Interviewer: The target is a pyridoxamine 5'-phosphate oxidase family protein: MKALEFLNKAGVYYLATVDENNQAHVRPLGFVMEYNGKLTFCTSNQKDMFKQLIFNPKVELCCIDQNLNTLRILGEAVFVTSKETQAKALEIMPSLGQMYSVGDGKFEIFSIDKAKVSCCSMSGKKIDAEL

The starting binder is this nanobody, numbered sequentially along its chain: QVQLVESGGGVVQPGRSLRLSCAASGFIPRILLMGWYRQAPGKQRELVARIIYTRNQINYADSVKGRFTISRDNSKNTMYLQMNSLKPEDTAVYYCAAMILDRGGKIEDHWGQGTQVTVSS

Co-folded model of the target and the binder:
């Protein structure tokens, strides 16, 4: 199973970050795309999440599907913000245009590098998953 | 108290070069990110170039790629912007900004006062 397809079907997935005091934070995300073979997300550089990702790039993303299968993705956030990546994100999800525009100085794009993907069923069985 | 001081702005003819410096002074335990932003009259402040220290990664605005080079001297807590092949469109106030982990364990943003760059005949 492809992680992107799982995330798109789930529609909402949760990104965990660590702040400068070693405190975990988590929030829901609703946008994902593939860019250069990597799962790629967006944020605003005005959010605490941006500061946390700049401080410590280590993240975990988690979501469940309608059958309560759990997808987990471990990795490191790498910012790939450019006019190209911003434009692609807005093309895939035009509703982001309500908050962001290409070159607005706040719209940030990041990929998960060194990703490790796992998925398991509600009963604990491992399900094959890949990027 | 962290202070960012820009220098090196001025008036130059198109095609010439300028080198901006941003010196961070005060007690600076750890710089996480430093960058250059610019604002032309009537326009939004835009990112020009930045260094993300935690990833040793540099980003440039498309409008300056190939012409501008950002660099740093960690021993002096100083960031530089080499601006070559300057165009009238580069006319703006240039601001240095830094994201710094302070001694109390807080991440804070700091901005310089700005330095004017004017490119005209």
């Amino acid at each position: 199973m492809k992680a992107l397809e799982f995330l798109n079907k789930a529609g909402v997935y949760y990104l965990a970050t660590v702040d400068e005091n070693n405190q975990a934070h988590v929030r829901p995300l609703g946008f994902v795309m593939e860019y250069n073979g990597k799962l790629t997300f967006c944020t605003s550089n005005q959010k605490d999440m941006f500061k946390q990702l700049i401080f410590n790039p280590k993240v975990e993303l988690c979501c469940i599907d309608q059958n309560l299968n759990t997808l987990r993705i471990l990795g490191e956030a790498v910012f790939v913000t450019s006019k190209e990546t911003q434009a692609k994100a807005l093309e895939i999800m035009p509703s982001l245009g309500q908050m962001y525009s290409v070159g607005d100085g706040k719209f940030e794009i990041f990929s998960i590098d060194k990703a490790k993907v796992s998925c398991c069923s509600m009963s604990g069985k491992k399900i094959d998953a890949e990027l | 108290q962290v202070q960012l001081v820009e220098s090196g702005g001025g008036v130059v003819q198109p095609g010439r070069s300028l080198r901006l410096s941003c010196a961070a002074s005060g007690f600076i335990p750890r710089i996480l990110l430093m960058g250059w932003y610019r604002q032309a009259p009537g326009k939004q402040r835009e990112l020009v170039a930045r260094i993300i220290y935690t990833r040793n990664q540099i980003n440039y605005a498309d409008s300056v790629k190939g012409r501008f080079t950002i660099s740093r001297d960690n021993s002096k807590n100083t960031m530089y912007l080499q601006m070559n092949s300057l165009k009238p469109e580069d006319t703006a106030v240039y601001y240095c900004a830094a994201m710094i982990l302070d001694r109390g364990g807080k991440i804070e943003d700091h901005w310089g006062q700005g330095t004017q760059v004017t490119v005209s005949s």

Designer: All structures and binding changes here come from computer prediction rather than laboratory measurement.

Interviewer: What does Leu32His do in the binder's CDR1?

Designer: Leu32 rests against target Phe55. The mutant is predicted to bind far worse than the start, with no reliable placement on the target. Histidine is probably too polar for this hydrophobic contact.

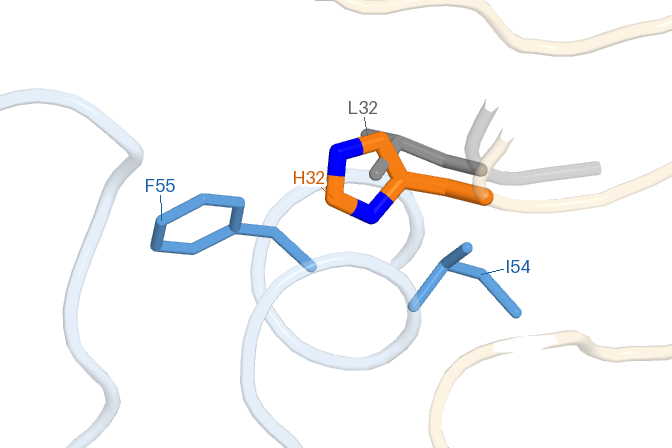
Leu32His beside target Ile54 and Phe55, with the old side chain gray, the new one orange and target residues blue. In every panel, a dashed line is a polar contact in that particular model; some don't hold up in repeat predictions, and the text doesn't count them.

Interviewer: And Arg50Phe, in CDR2?

Designer: Arg50 forms a salt bridge with target Glu108. Computed binding goes down sharply, and the complex becomes uncertain. Phenylalanine has no charge to offer the glutamate, which likely explains the loss.

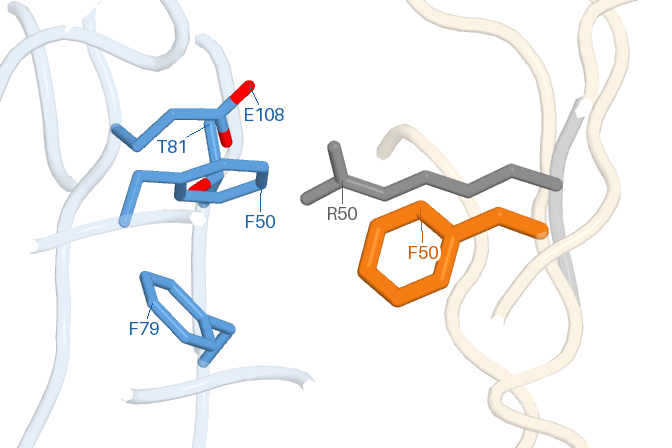
Arg50Phe with target Phe50, Phe79, Thr81 and Glu108.

Interviewer: What about Gly105Arg, in CDR3?

Designer: Gly105 only grazes target Glu20 and Asn21. This mutant is predicted to bind better and becomes the incumbent, the design that further substitutions build on. Arg105 hydrogen-bonds to the backbone of target Glu20, suggesting that a long hydrogen-bond donor reaches a loop that glycine can hardly use.

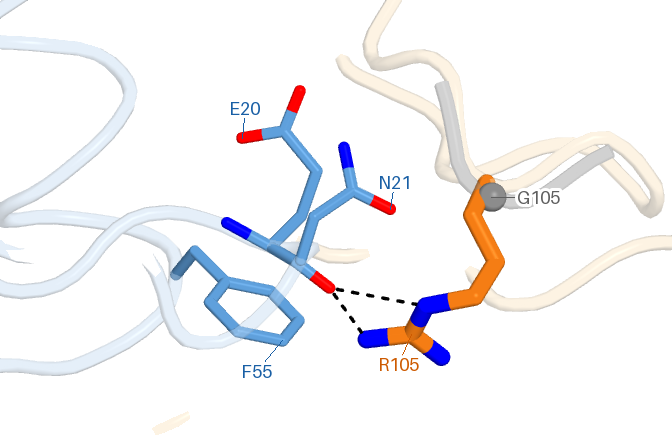
Gly105Arg with target Glu20, Asn21 and Phe55.

Interviewer: How does Gln57Phe fare in CDR2?

Designer: Gln57 hydrogen-bonds to the backbone of Phe79, in a target strand. Computed binding goes far down, leaving no trustworthy arrangement to inspect. Phenylalanine's side chain cannot make that bond, and its ring may also crowd the strand.

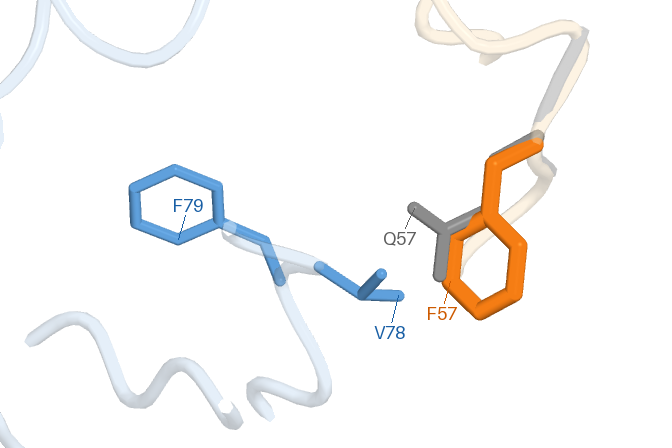
Gln57Phe beside target Val78 and Phe79.

Interviewer: What does Leu32His do with the binder's Arg105 in place?

Designer: Leu32 still lies against target Phe55. The mutant is predicted to bind far worse than the incumbent and again lacks a convincing placement. The added CDR3 bond apparently cannot make up for disturbing this nonpolar contact.

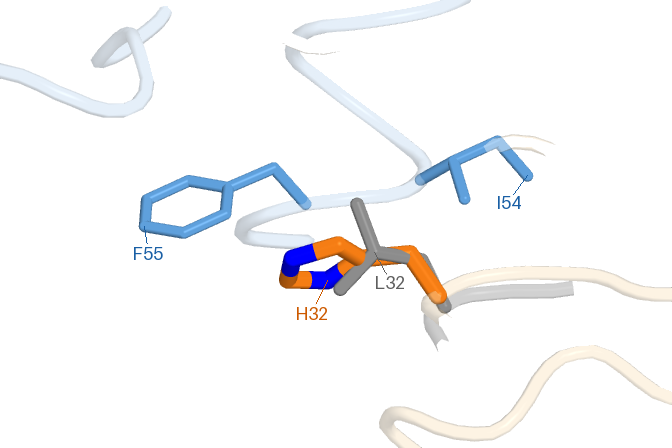
Leu32His near target Ile54 and Phe55.

Interviewer: And Asp109Leu, in CDR3?

Designer: Asp109 forms a salt bridge with target Lys51 in the start, though it only brushes that lysine in the incumbent. Computed binding goes down. Leu109 finds no lasting contact, so even a loosely placed negative charge may be useful here.

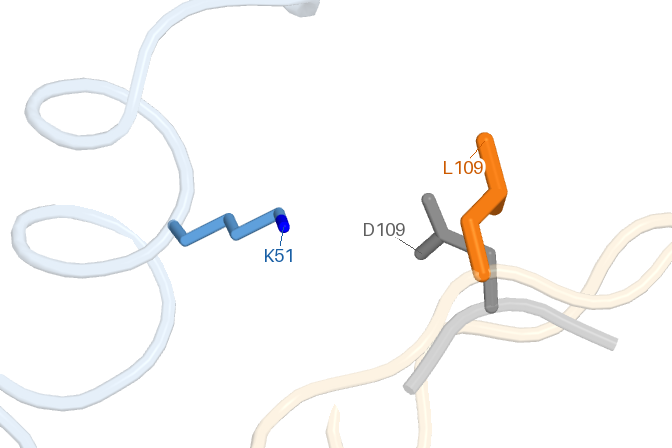
Asp109Leu beside target Lys51.

Interviewer: What happens with Gln57Met?

Designer: This replaces the glutamine bonded to the backbone of target Phe79, and the mutant is predicted to bind worse. Met57 settles against target Val78. A flexible chain seems easier to accommodate than a ring, but its packing apparently does not repay the lost hydrogen bond.

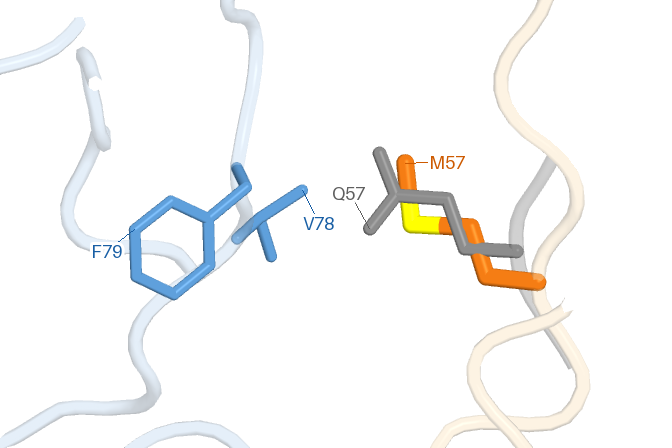
Gln57Met with target Val78 and Phe79.

Interviewer: How about Lys106Tyr, in CDR3?

Designer: Lys106 makes only glancing contact with target Glu20. Computed binding goes down. Tyrosine touches that glutamate just as lightly, so the contacts do not explain the result, though losing a positive charge near it might matter.

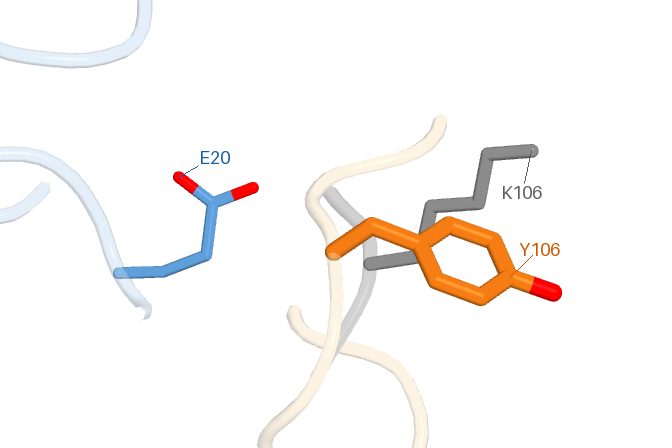
Lys106Tyr beside target Glu20.

Interviewer: What does the pair Arg50Met/Met99Leu do?

Designer: Arg50 pairs with target Glu108, while Met99 in CDR3 lies across the target's helical Phe50, Lys51 and Ile54. The mutant is predicted to bind far worse, with no dependable bound structure. Losing the salt bridge is a plausible cause, as with Arg50Phe, but this mutant cannot separate the two substitutions.

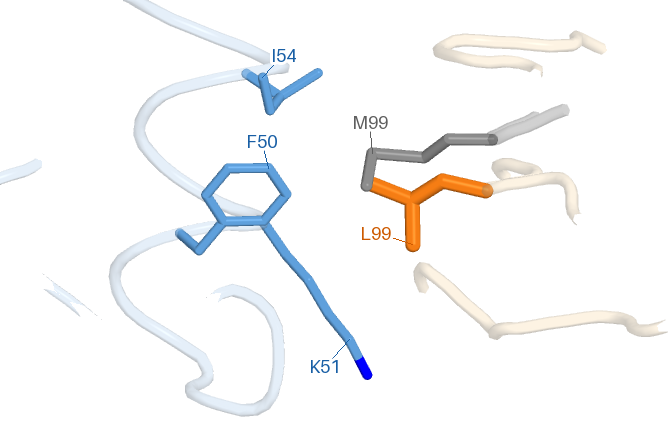
Met99Leu with target Phe50, Lys51 and Ile54.

Interviewer: And Asn59Gln, in CDR2?

Designer: Asn59 hydrogen-bonds to the backbone of target Phe79. Computed binding goes up, so Gln59 joins Arg105 in the incumbent. Glutamine bonds to the same backbone, and its extra methylene may let the amide reach the strand with better geometry.

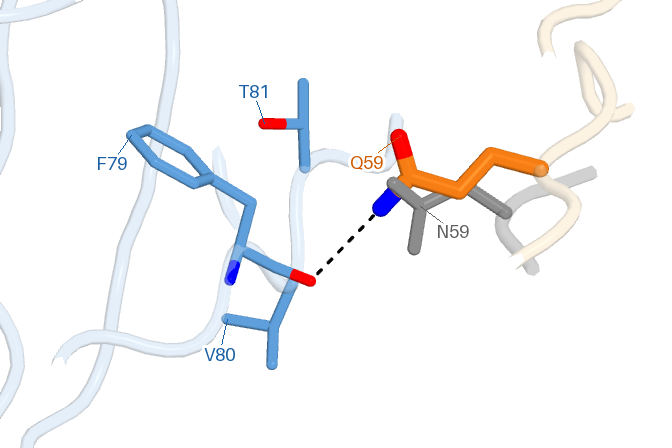
Asn59Gln alongside target Phe79, Val80 and Thr81.

Interviewer: What comes of Leu32Met/Ile52Leu?

Designer: Leu32 contacts target Phe55, and Ile52 in CDR2 contacts the neighbouring target Ile54. Computed binding goes down steeply, and the binder's position becomes uncertain. Both replacements remain hydrophobic, which suggests that shape matters against this helix, although either or both could be responsible.

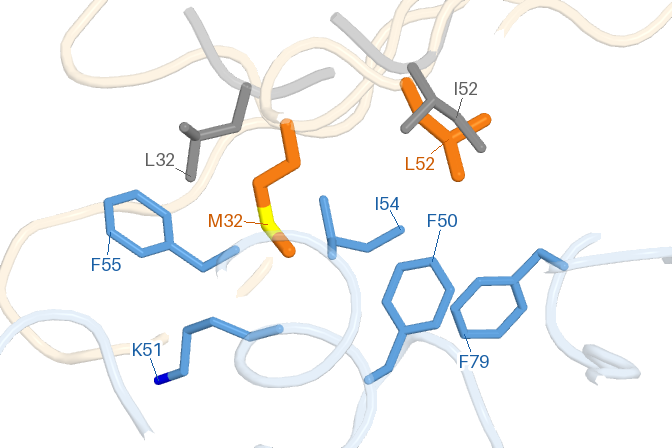
Leu32Met/Ile52Leu with target Phe50, Lys51, Ile54, Phe55 and Phe79.

Interviewer: And Ile107Val/Asp109Glu, both in CDR3?

Designer: Ile107 touches target Glu20, Lys51 and Phe55, and in this incumbent Asp109 forms a salt bridge with that lysine. The mutant is predicted to bind worse. Val107 keeps only target Glu20, adding a backbone hydrogen bond to it, while Glu109 has no stable partner.

Elsewhere, binder Arg55 gains a salt bridge with target Asp113 and binder Leu101 reaches target Phe55, but binder Met99 loses target Ile54. Thinner packing or the missing lysine bridge could account for the decline, so neither substitution takes the blame alone.

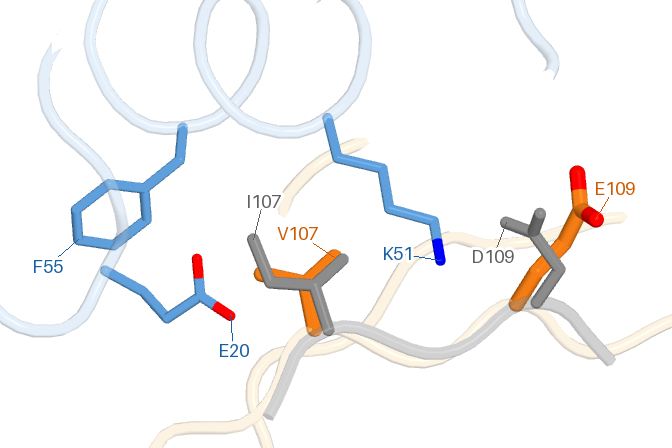
Ile107Val/Asp109Glu with target Glu20, Lys51 and Phe55.

Interviewer: What does Met99Tyr change?

Designer: Met99 covers target Phe50, Lys51 and Ile54. Computed binding stays about level, and the incumbent stands. Tyr99 keeps those contacts and hydrogen-bonds to the backbone of target Asn45.

Around it, binder Ile52 shifts from target Ile54 to Phe79, and binder Thr54 packs against target Ile54. Target Lys51 gains a backbone hydrogen bond with binder Ile107 but loses its bridge to binder Asp109. The gains and losses may simply cancel.

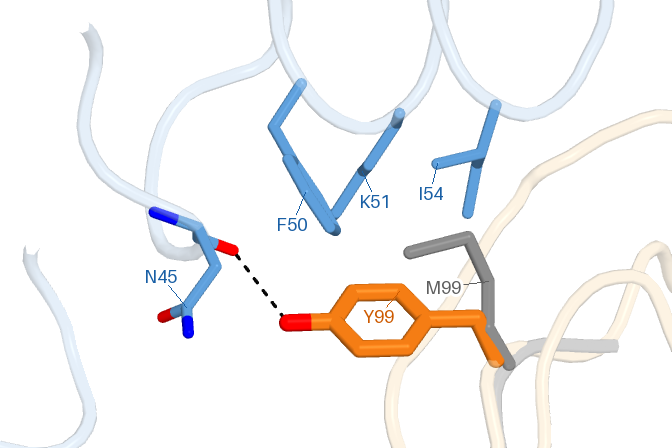
Met99Tyr with target Asn45, Phe50, Lys51 and Ile54.

Interviewer: How does Pro29Lys/Met99Leu fare?

Designer: Pro29 in CDR1 has no consistent target contact, while Met99 sits on target Phe50, Lys51 and Ile54. This mutant is predicted to bind better, and both substitutions enter the incumbent. Lys29 has no steady partner either, Leu99 keeps only target Lys51 and Ile54, and binder Asp109 loses its salt bridge.

Those contacts do not explain the gain, and neither substitution can be credited alone. Leucine is tolerated at binder position 99 here, however, which points toward Arg50Met as the trouble in the earlier pair.

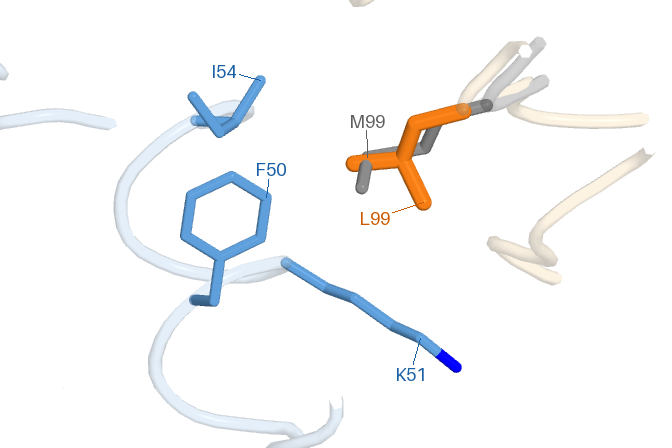
Met99Leu beside target Phe50, Lys51 and Ile54.

Interviewer: What about Asp109His?

Designer: Asp109 now only skims target Asn45 and Lys51. Computed binding goes down. That happens even though His109 hydrogen-bonds to the backbone of target Asn45 and binder Ile107 gains a backbone bond with target Lys51. Taken with the leucine and glutamate mutants, this suggests that a short acidic side chain suits the position.

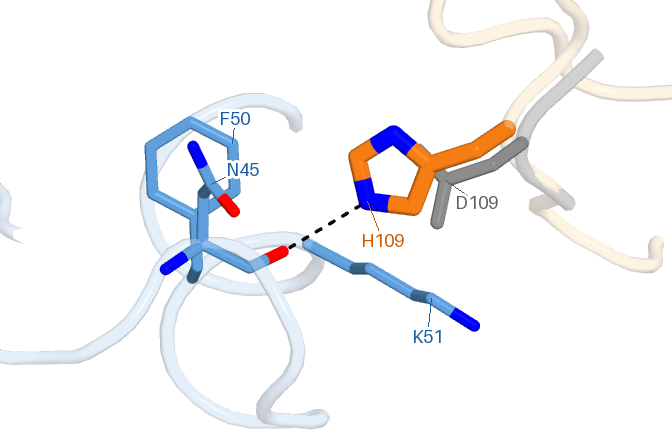
Asp109His with target Asn45, Phe50 and Lys51.

Interviewer: And the reversion Gln59Asn?

Designer: Gln59 bonds to the backbone of target Phe79. With asparagine back, the nanobody is predicted to bind worse. Asn59 merely brushes target Thr81, and the binder's framework Gln44 loses its bonds to the backbone of target Val102 and Gly103.

Binder Arg55 trades its salt bridge with target Glu76 for bonds to the backbone of target Leu53 and Ile54, while binder Asp109 regains its bridge to target Lys51. Glutamine is favored in both backgrounds, perhaps because its reach helps seat the whole binder.

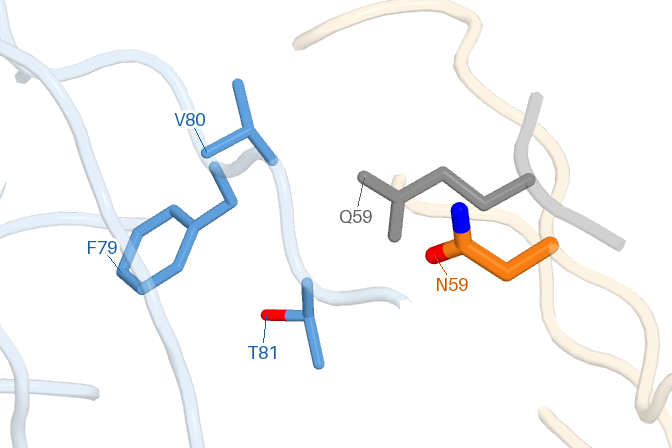
Gln59Asn alongside target Phe79, Val80 and Thr81.

Interviewer: What happens with Gln57Val?

Designer: Gln57 still holds the backbone of target Phe79. Computed binding goes down. Val57 makes no persistent contact, although binder Arg55 picks up a bond to the backbone of target Ala77. Like phenylalanine and methionine, valine lacks the side-chain amide that this strand seems to favor.

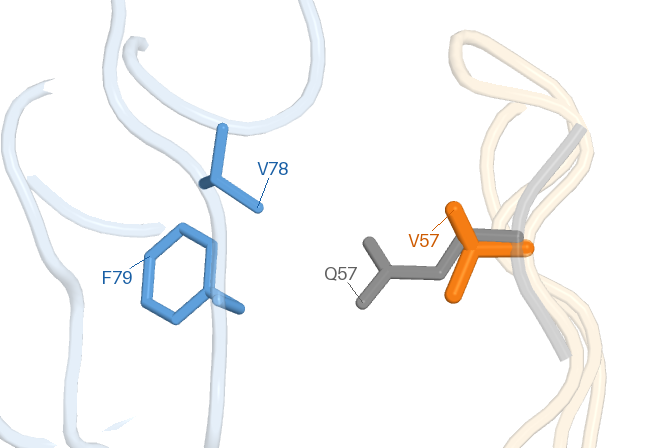
Gln57Val beside target Val78 and Phe79.

Interviewer: Which design ranks highest overall?

Designer: The incumbent carrying Pro29Lys/Asn59Gln/Met99Leu/Gly105Arg. It is predicted to bind far better than the start, with a confidently modelled interface.

Its sequence is: QVQLVESGGGVVQPGRSLRLSCAASGFIKRILLMGWYRQAPGKQRELVARIIYTRNQIQYADSVKGRFTISRDNSKNTMYLQMNSLKPEDTAVYYCAALILDRGRKIEDHWGQGTQVTVSS

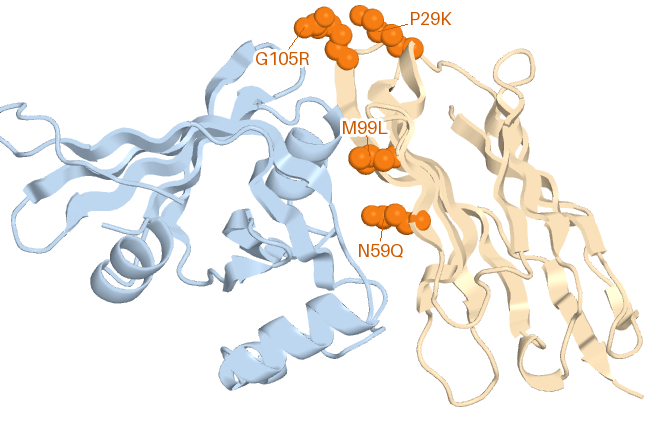
The final complex, with the target pale blue, the binder pale orange and the side chains that differ from the start as orange spheres.

Interviewer: So what does this target want from a binder?

Designer: The predictions favor closely fitting aliphatic side chains against the target helix bearing Phe50, Lys51, Ile54 and Phe55. Binder Leu32, Leu33, Ile52, Leu99 and Ile107 supply them, with position 99 also accepting methionine or tyrosine.

Around that patch, they favor polar side chains with reach. Binder Arg50 and Arg55 form salt bridges with target Glu108 and Glu76, respectively, while the binder's own Glu108 pairs with target Lys51. Exposed target backbone takes hydrogen bonds: Phe79 from binder Gln57 and Gln59, Val102 and Gly103 from binder Gln44, and Glu20 from binder Arg105, which also bonds to target Asn21.

On the binder, the predictions argue against histidine at 32, removing the charge at 50, hydrophobic residues at 57 and a shorter amide at 59. They also favor keeping Lys106 and Asp109 despite their light contacts, and they call for caution even with conservative pairs such as Leu32Met/Ile52Leu and Ile107Val/Asp109Glu.